Q: What are the two sequences?

A: The target is a bacterial CinA family protein: MTESMDQTAAANQSQCDELAAAVLAYCETNHFKIAAAESLTGGLLADAFVRVPGASKVFLGSAVTYDIRAKASILGVDAELLRSEGAVHPEVARQMAAGTARLYRQQGDGDCVIGLSTTGVAGPGPDGNKPAGLAYVGCSLPEGFGGVRSRRTEAFELRLQGDRESVRRGVVHCILQKLRELSADSQE

The starting design is a 67-residue minibinder: IEFRESGRYLHAEFLARDRREVRRNRRRVRRAFRRRGFEVDDDSVVLSLGSEADGVYTRYYLSAKRR

The predicted pose of the binder on its target:
Amino acid sequence: MTESMDQTAAANQSQCDELAAAVLAYCETNHFKIAAAESLTGGLLADAFVRVPGASKVFLGSAVTYDIRAKASILGVDAELLRSEGAVHPEVARQMAAGTARLYRQQGDGDCVIGLSTTGVAGPGPDGNKPAGLAYVGCSLPEGFGGVRSRRTEAFELRLQGDRESVRRGVVHCILQKLRELSADSQE
Amino acid sequence: IEFRESGRYLHAEFLARDRREVRRNRRRVRRAFRRRGFEVDDDSVVLSLGSEADGVYTRYYLSAKRR
Repeated sequence: MTESMDQTAAANQSQCDELAAAVLAYCETNHFKIAAAESLTGGLLADAFVRVPGASKVFLGSAVTYDIRAKASILGVDAELLRSEGAVHPEVARQMAAGTARLYRQQGDGDCVIGLSTTGVAGPGPDGNKPAGLAYVGCSLPEGFGGVRSRRTEAFELRLQGDRESVRRGVVHCILQKLRELSADSQE
Repeated sequence: IEFRESGRYLHAEFLARDRREVRRNRRRVRRAFRRRGFEVDDDSVVLSLGSEADGVYTRYYLSAKRR
């Protein structure tokens, strides 16, 4: 039992490493950068990139805006939206992704920064009427990424199972998988 | 298609089973947003995709802020 669970955890991490490496390679080749905005993942998304050698060529950083007010003050998420819908909402995830792309953009990067965001309920237990395992991941993709014709900012709903750690890590896996899928539309 | 107004935002939610229905419902939602005085930006109003375990249908979300 314990050995099998350990092997499964190692396999899951290996999958995330492969996904992150593929995304970083695509971005380096095509001159994209990556910035993240994290809530429930608390830095795990940043770590998923940083643990890959060479990540600094592409990965700019992550803002862990865990306090709901920080989503507004640091990332520019609309305070009225946060007040009415809370932090766990697809439009909040979209605004976090767009916000972190702007926040981390450096002189010379142009409009080539991918913004990634995570917000959700890791558990245990719900956050108000929002159940544990409900999460949104945002992707703000610049022109040229995966054949995108102009910057497109989307969010995706996840309904994950498991304990707090499983939910947090599952969110990281899902956004990496989604980003890999989106890069493959025009990968050569 | 379900709409919910909250503060200066209008939120829409719909189910679709393929890309054709997504495009149709997205267009209807965007027209409704404009008709009701909410901002619709071709580049920034993006379909939020939901749920992975729904079988035939996927849930989509859109939001727009009042002009």

Q: Where do they meet?

A: Binder R4, S6 and H11 engage target E85, R8 lies against target E80, and Y9 and K65 reach target D78. Binder V46, Y61 and S63 rest on target E154, E157 and E91, respectively. Throughout, numbers above 67 belong to the target. Every structure and outcome here is computed, not measured in a laboratory.

Q: Does V46S with L49E improve or spoil binding?

A: It is predicted to improve it, and becomes the working design. V46 rested on target E154, whereas serine hydrogen-bonds to the T153 backbone. L49 only grazed E157, whereas E49 pairs backbone to backbone with A155 and E157 and lies against F156. Binder S48 and S51 also gain hydrogen bonds. The binder's third strand seems to zip onto the target's, though neither substitution can be credited alone.

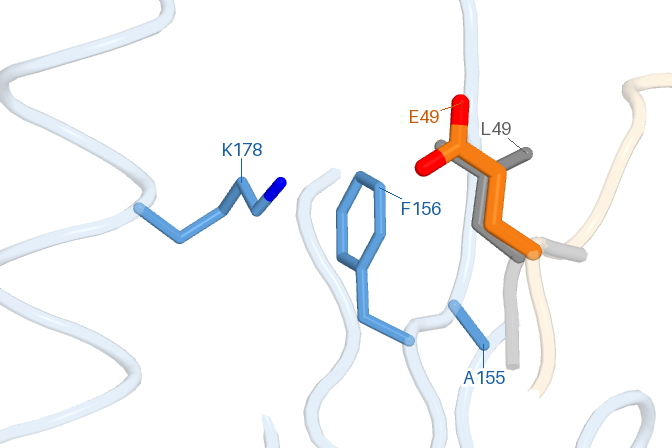
L49E beside target A155, F156 and K178, with the old side chain gray, the new orange and target residues blue. In every panel, a dashed line is a polar contact in that particular model; the text goes by what most predictions agree on, which may be fewer bonds.

Q: Is the H11Q, E49L variant a tighter or looser binder?

A: Far looser, by prediction. H11 lay against target E85 and E49 paired with the target strand. The variant has no reliable placement, so contacts cannot explain the loss.

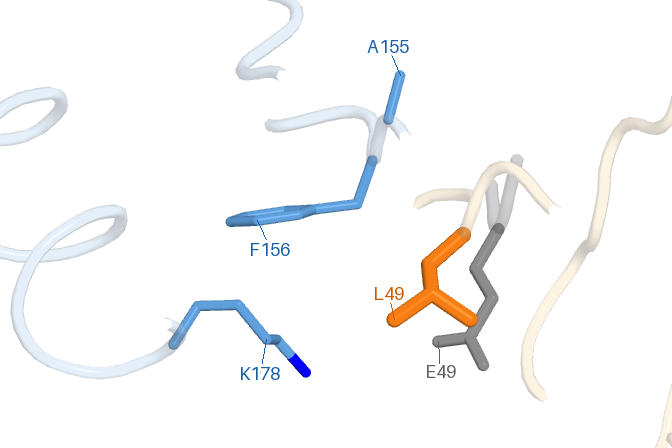
E49L beside target A155, F156 and K178.

Q: How does binding shift with S48V and S51N?

A: The prediction shifts downward. S48 hydrogen-bonded to the target's A155 backbone, and S51 to E157 and R159. Valine, lacking a hydroxyl, only brushes E157, and asparagine holds no lasting contact.

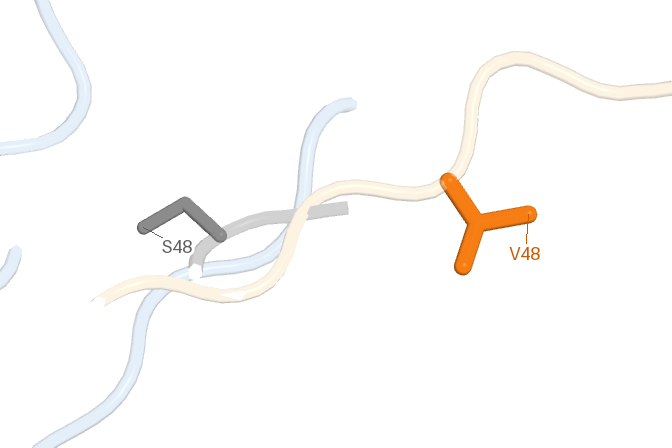
S48V, with the old binder laid onto the new pose and no target residue close enough to draw.

Q: Would H11F, V22R and S48V be a gain or a loss?

A: A large predicted loss. F11 spreads from target E85 onto L81 and H89, and position 22 stays off the interface. V48 trades serine's hydrogen bond for packing on P90 and A155, while S46 and E49 lose backbone bonds to the target. Extra packing apparently cannot replace those bonds.

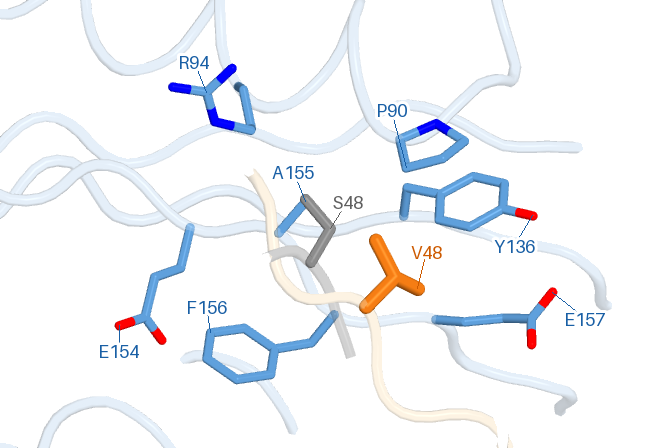
S48V among target residues including P90, A155 and E157.

Q: What do S46V and L47F do to complex formation?

A: It is predicted to be strongly disfavored. V46 rests on target R94 and gives up serine's bond to T153, a plausible cost. Phenylalanine, like the leucine before it, scarcely reaches A155.

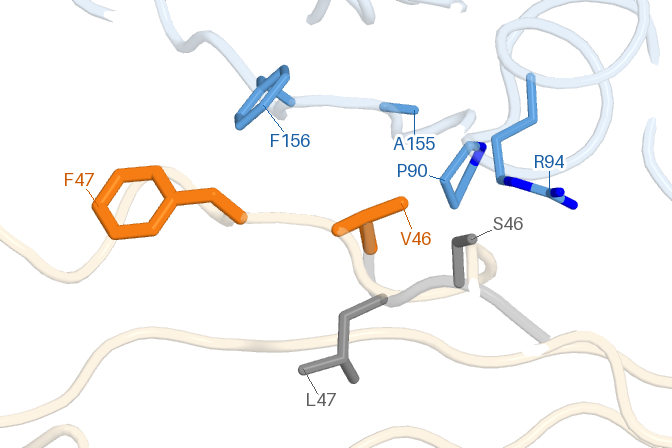
S46V and L47F near target P90, R94, A155 and F156, with the old binder laid onto the new pose.

Q: Is combining S6D, D42K and D43G neutral for binding?

A: No, it is predicted to be detrimental. S6 skimmed target S84 and E85, and aspartate puts a negative charge beside E85, probably repelling it. K42 loses a faint touch on S150, and G43 loses a backbone hydrogen bond to R94.

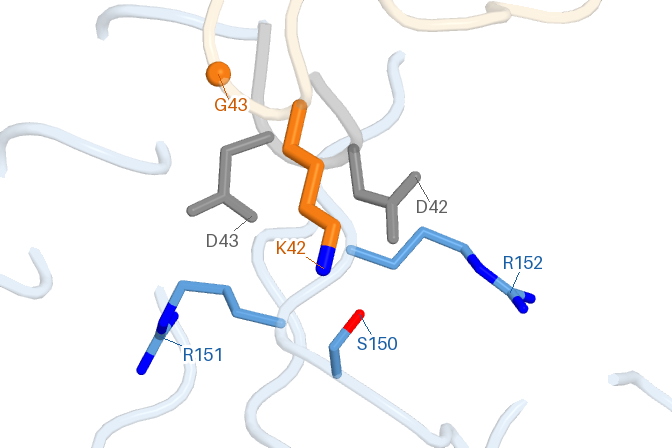
D42K and D43G near target S150, R151 and R152.

Q: Does S46I with S63D help or harm binding?

A: It is predicted to harm it greatly, leaving no dependable pose. Isoleucine lacks the hydroxyl S46 offered target T153, and aspartate brings negative charge where S63 touched E91. Both explanations remain inferences.

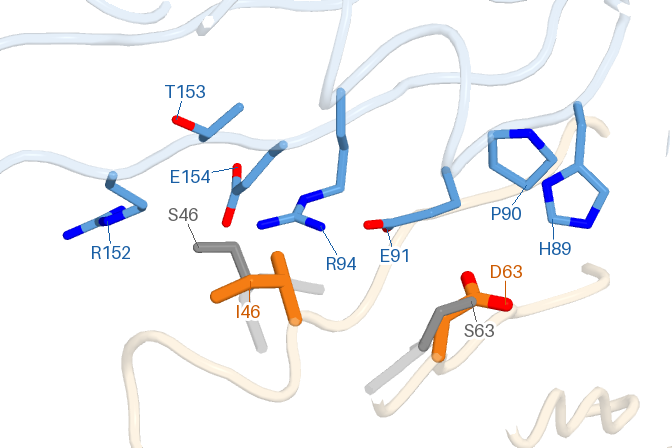
S46I and S63D near target E91, R94 and T153.

Q: Do R8H, E49W and V56T make a tighter or looser binder?

A: A tighter one in the model, and this becomes the working design. H8 gives up arginine's salt bridges to target D78 and E80, but hydrogen-bonds to D78 and still rests on E80. W49 keeps the strand pairing and F156 contact, adding packing and a hydrogen bond with E154. Position 56 makes no lasting contact either way. Tryptophan's broad ring and NH plausibly suit this spot, but its contribution is not isolated.

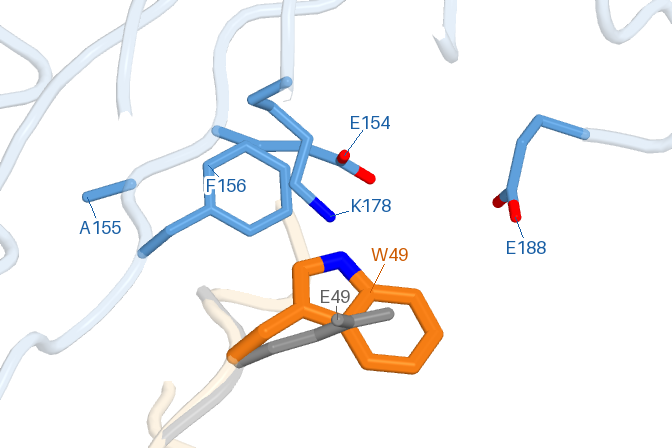
E49W beside target E154, A155 and F156.

Q: Which way does binding move with L47A and Y61F?

A: Downward, in the prediction. F61 still packs on target P90 and E157 but lacks the hydroxyl that bonded to E157. Whereas L47 grazed E154, A47 pairs with the A155 and E157 backbone. The pose changes and S46 moves from T153 to A155, suggesting the strand has slipped out of register.

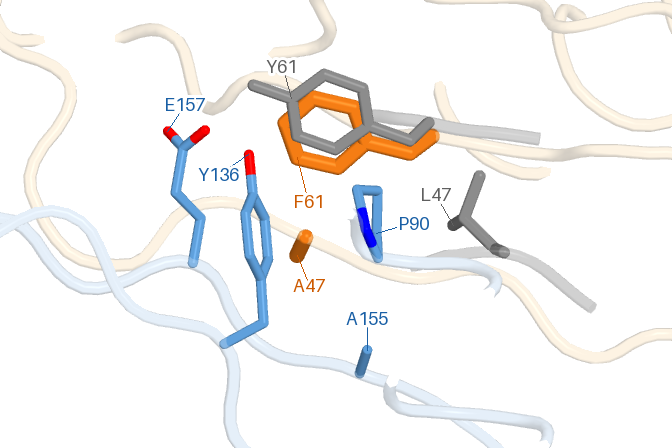
L47A and Y61F near target P90, Y136, A155 and E157.

Q: Are S6I, S48L and R59Y a gain or a loss?

A: A heavy predicted loss, with no trustworthy pose. Tyrosine removes a positive charge near target R159, but the other substitutions remove serines that bonded to E85 and A155, which may matter more.

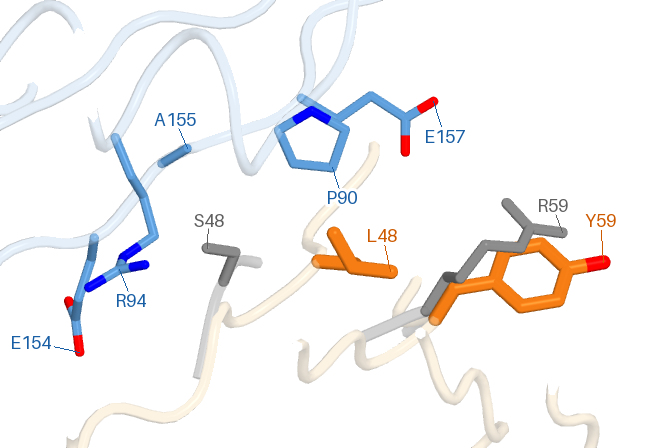
S48L and R59Y near target P90, A155 and E157, with the variant laid onto the earlier design's pose.

Q: How does complex formation fare with D43W, W49E and K65H?

A: The model strongly disfavors it. Position 43 stays peripheral, H65 loses lysine's salt bridge to target D78, and E49 merely brushes E157 where tryptophan packed and paired. Glutamate paired well here earlier, so it is unlikely to be the whole explanation.

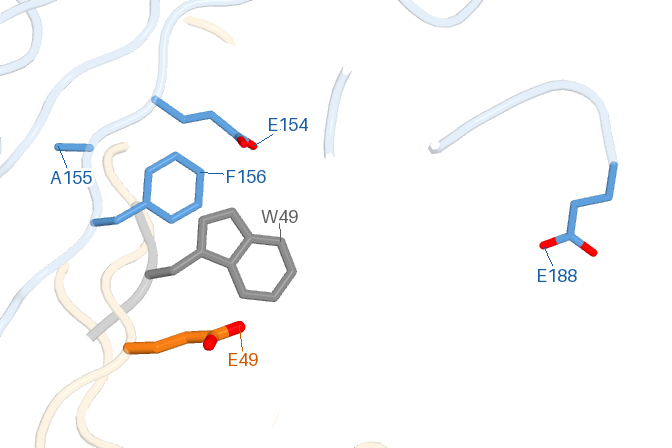
W49E beside target E154, A155 and F156.

Q: Is L47I with S51R a neutral change?

A: No, predicted binding weakens. Position 47 remains a glancing contact. R51 loses serine's bonds to target E157 and R159, and W49 comes off E154. Since asparagine also lost contact here, serine's small size may matter.

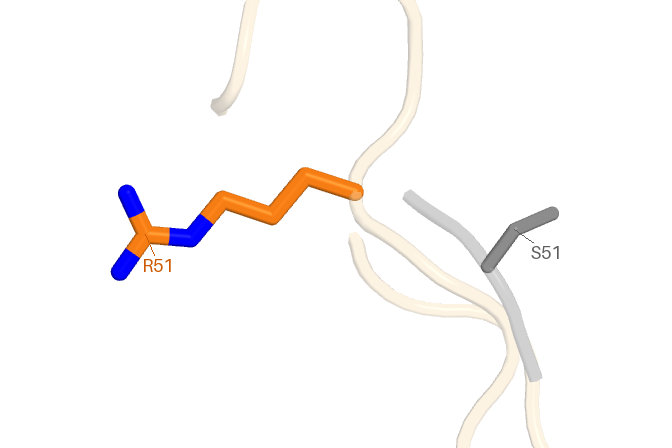
S51R, with the old binder laid onto the new pose and no target residue within drawing range.

Q: Do Y9W and R19V improve or spoil binding?

A: They are expected to spoil it badly. Position 19 stays clear of the target. W9 keeps tyrosine's hydrogen bond to target D78 and packs more widely, but loses the bond to Q95. The binder shifts, and S46 and S48 lose their bonds, perhaps because the larger ring displaces it.

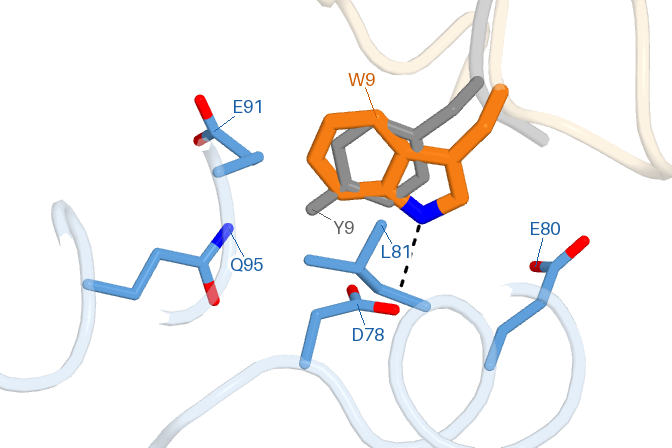
Y9W among target D78, E80, L81, E91 and Q95.

Q: Is the R4M, S48P variant tighter or looser?

A: Much looser, as modelled. Methionine loses arginine's salt bridge to target E85, and proline loses serine's bond to A155. With no backbone NH, proline also suits strands poorly. The pose moves, separating H11 from E85 and breaking the S46 bond to T153.

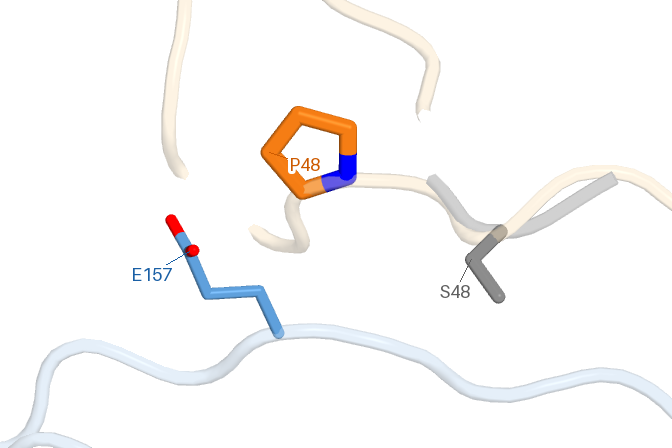
S48P near target E157, with the old binder laid onto the new pose.

Q: How does binding respond to D43P and L47F?

A: The prediction drops sharply. P43 loses faint contacts with target R94 and R151, while F47, like leucine, only skims the surface. S46 swaps its T153 bond for one to E91, so the damage may be indirect.

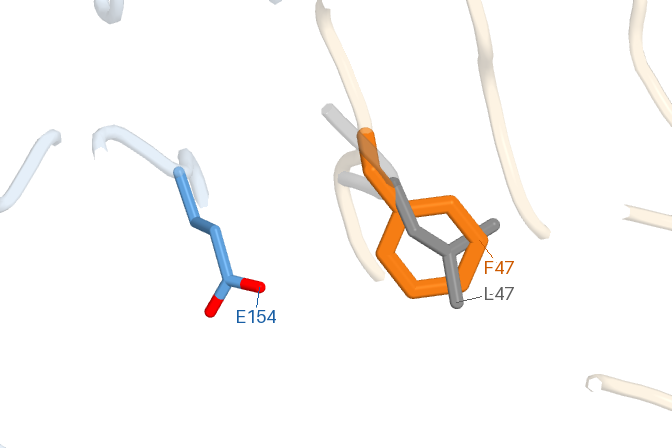
L47F beside target E154.

Q: Would D43S, S46L and L47E be a gain or a loss?

A: A large computed loss. S43 and E47 lose their predecessors' light contacts, and L46 leaves target T153 to rest on E91 and R94. The binder shifts, breaking the bonds from S48 to A155 and S51 to R159.

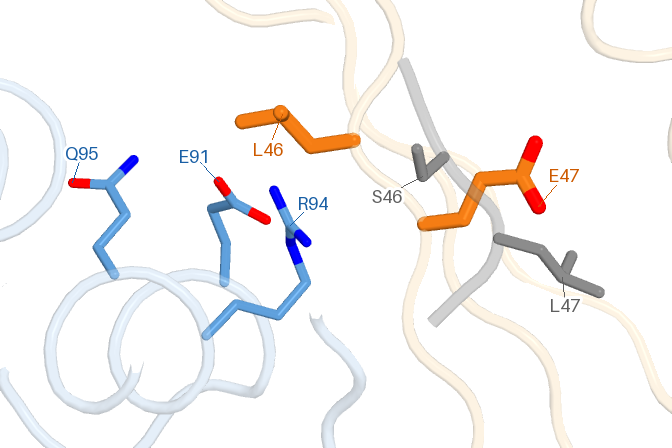
S46L and L47E near target E91, R94 and Q95, with the old binder laid onto the new pose.

Q: What is the effect of S6N, S46D and G50A on complex formation?

A: It is predicted to be strongly disfavored. N6 keeps the bond to target E85 and adds one to the S84 backbone, while position 50 still grazes E157. D46 loses the T153 bond, and S48 comes off A155. Polarity alone seems insufficient at 46, perhaps because aspartate cannot donate a hydrogen bond as serine does.

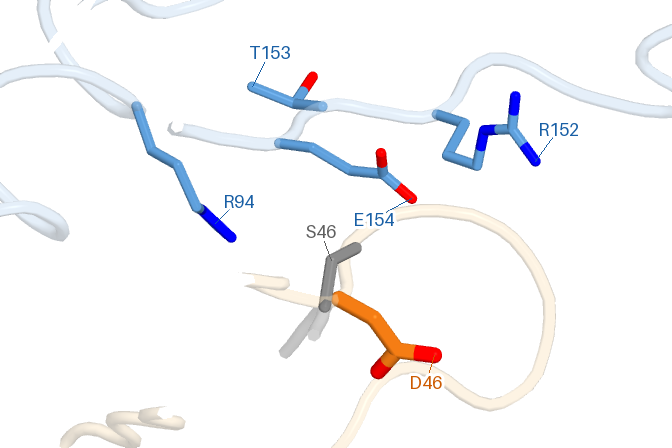
S46D near target R94, R152, T153 and E154.

Q: Which design is best overall?

A: The one carrying R8H, V46S, L49W and V56T, which is predicted to bind far better than the start, with a confidently modelled interface: IEFRESGHYLHAEFLARDRREVRRNRRRVRRAFRRRGFEVDDDSVSLSWGSEADGTYTRYYLSAKRR

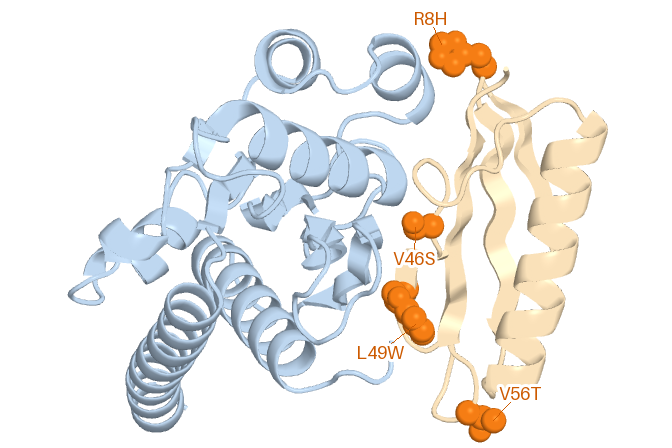
The final complex, with the target pale blue, the binder pale orange and side chains that differ from the start as orange spheres.

Q: What does this target want from a binder?

A: The predictions favor a strand paired with target A155 and E157. Small hydroxyl-bearing serines at binder positions 46, 48 and 51 secure it, with tryptophan at 49 covering E154 and F156 and tyrosine at 61 bonding to E157.

At the acidic patch, they favor positive charges or hydrogen-bond donors: R4, S6 and H11 for target E85, and H8, Y9 and K65 for D78.

Most substitutions came in groups, so individual roles are inferred. With that caution, the predictions argue against replacing those serines, enlarging positions 9 or 47, or placing acids beside target E85 and E91.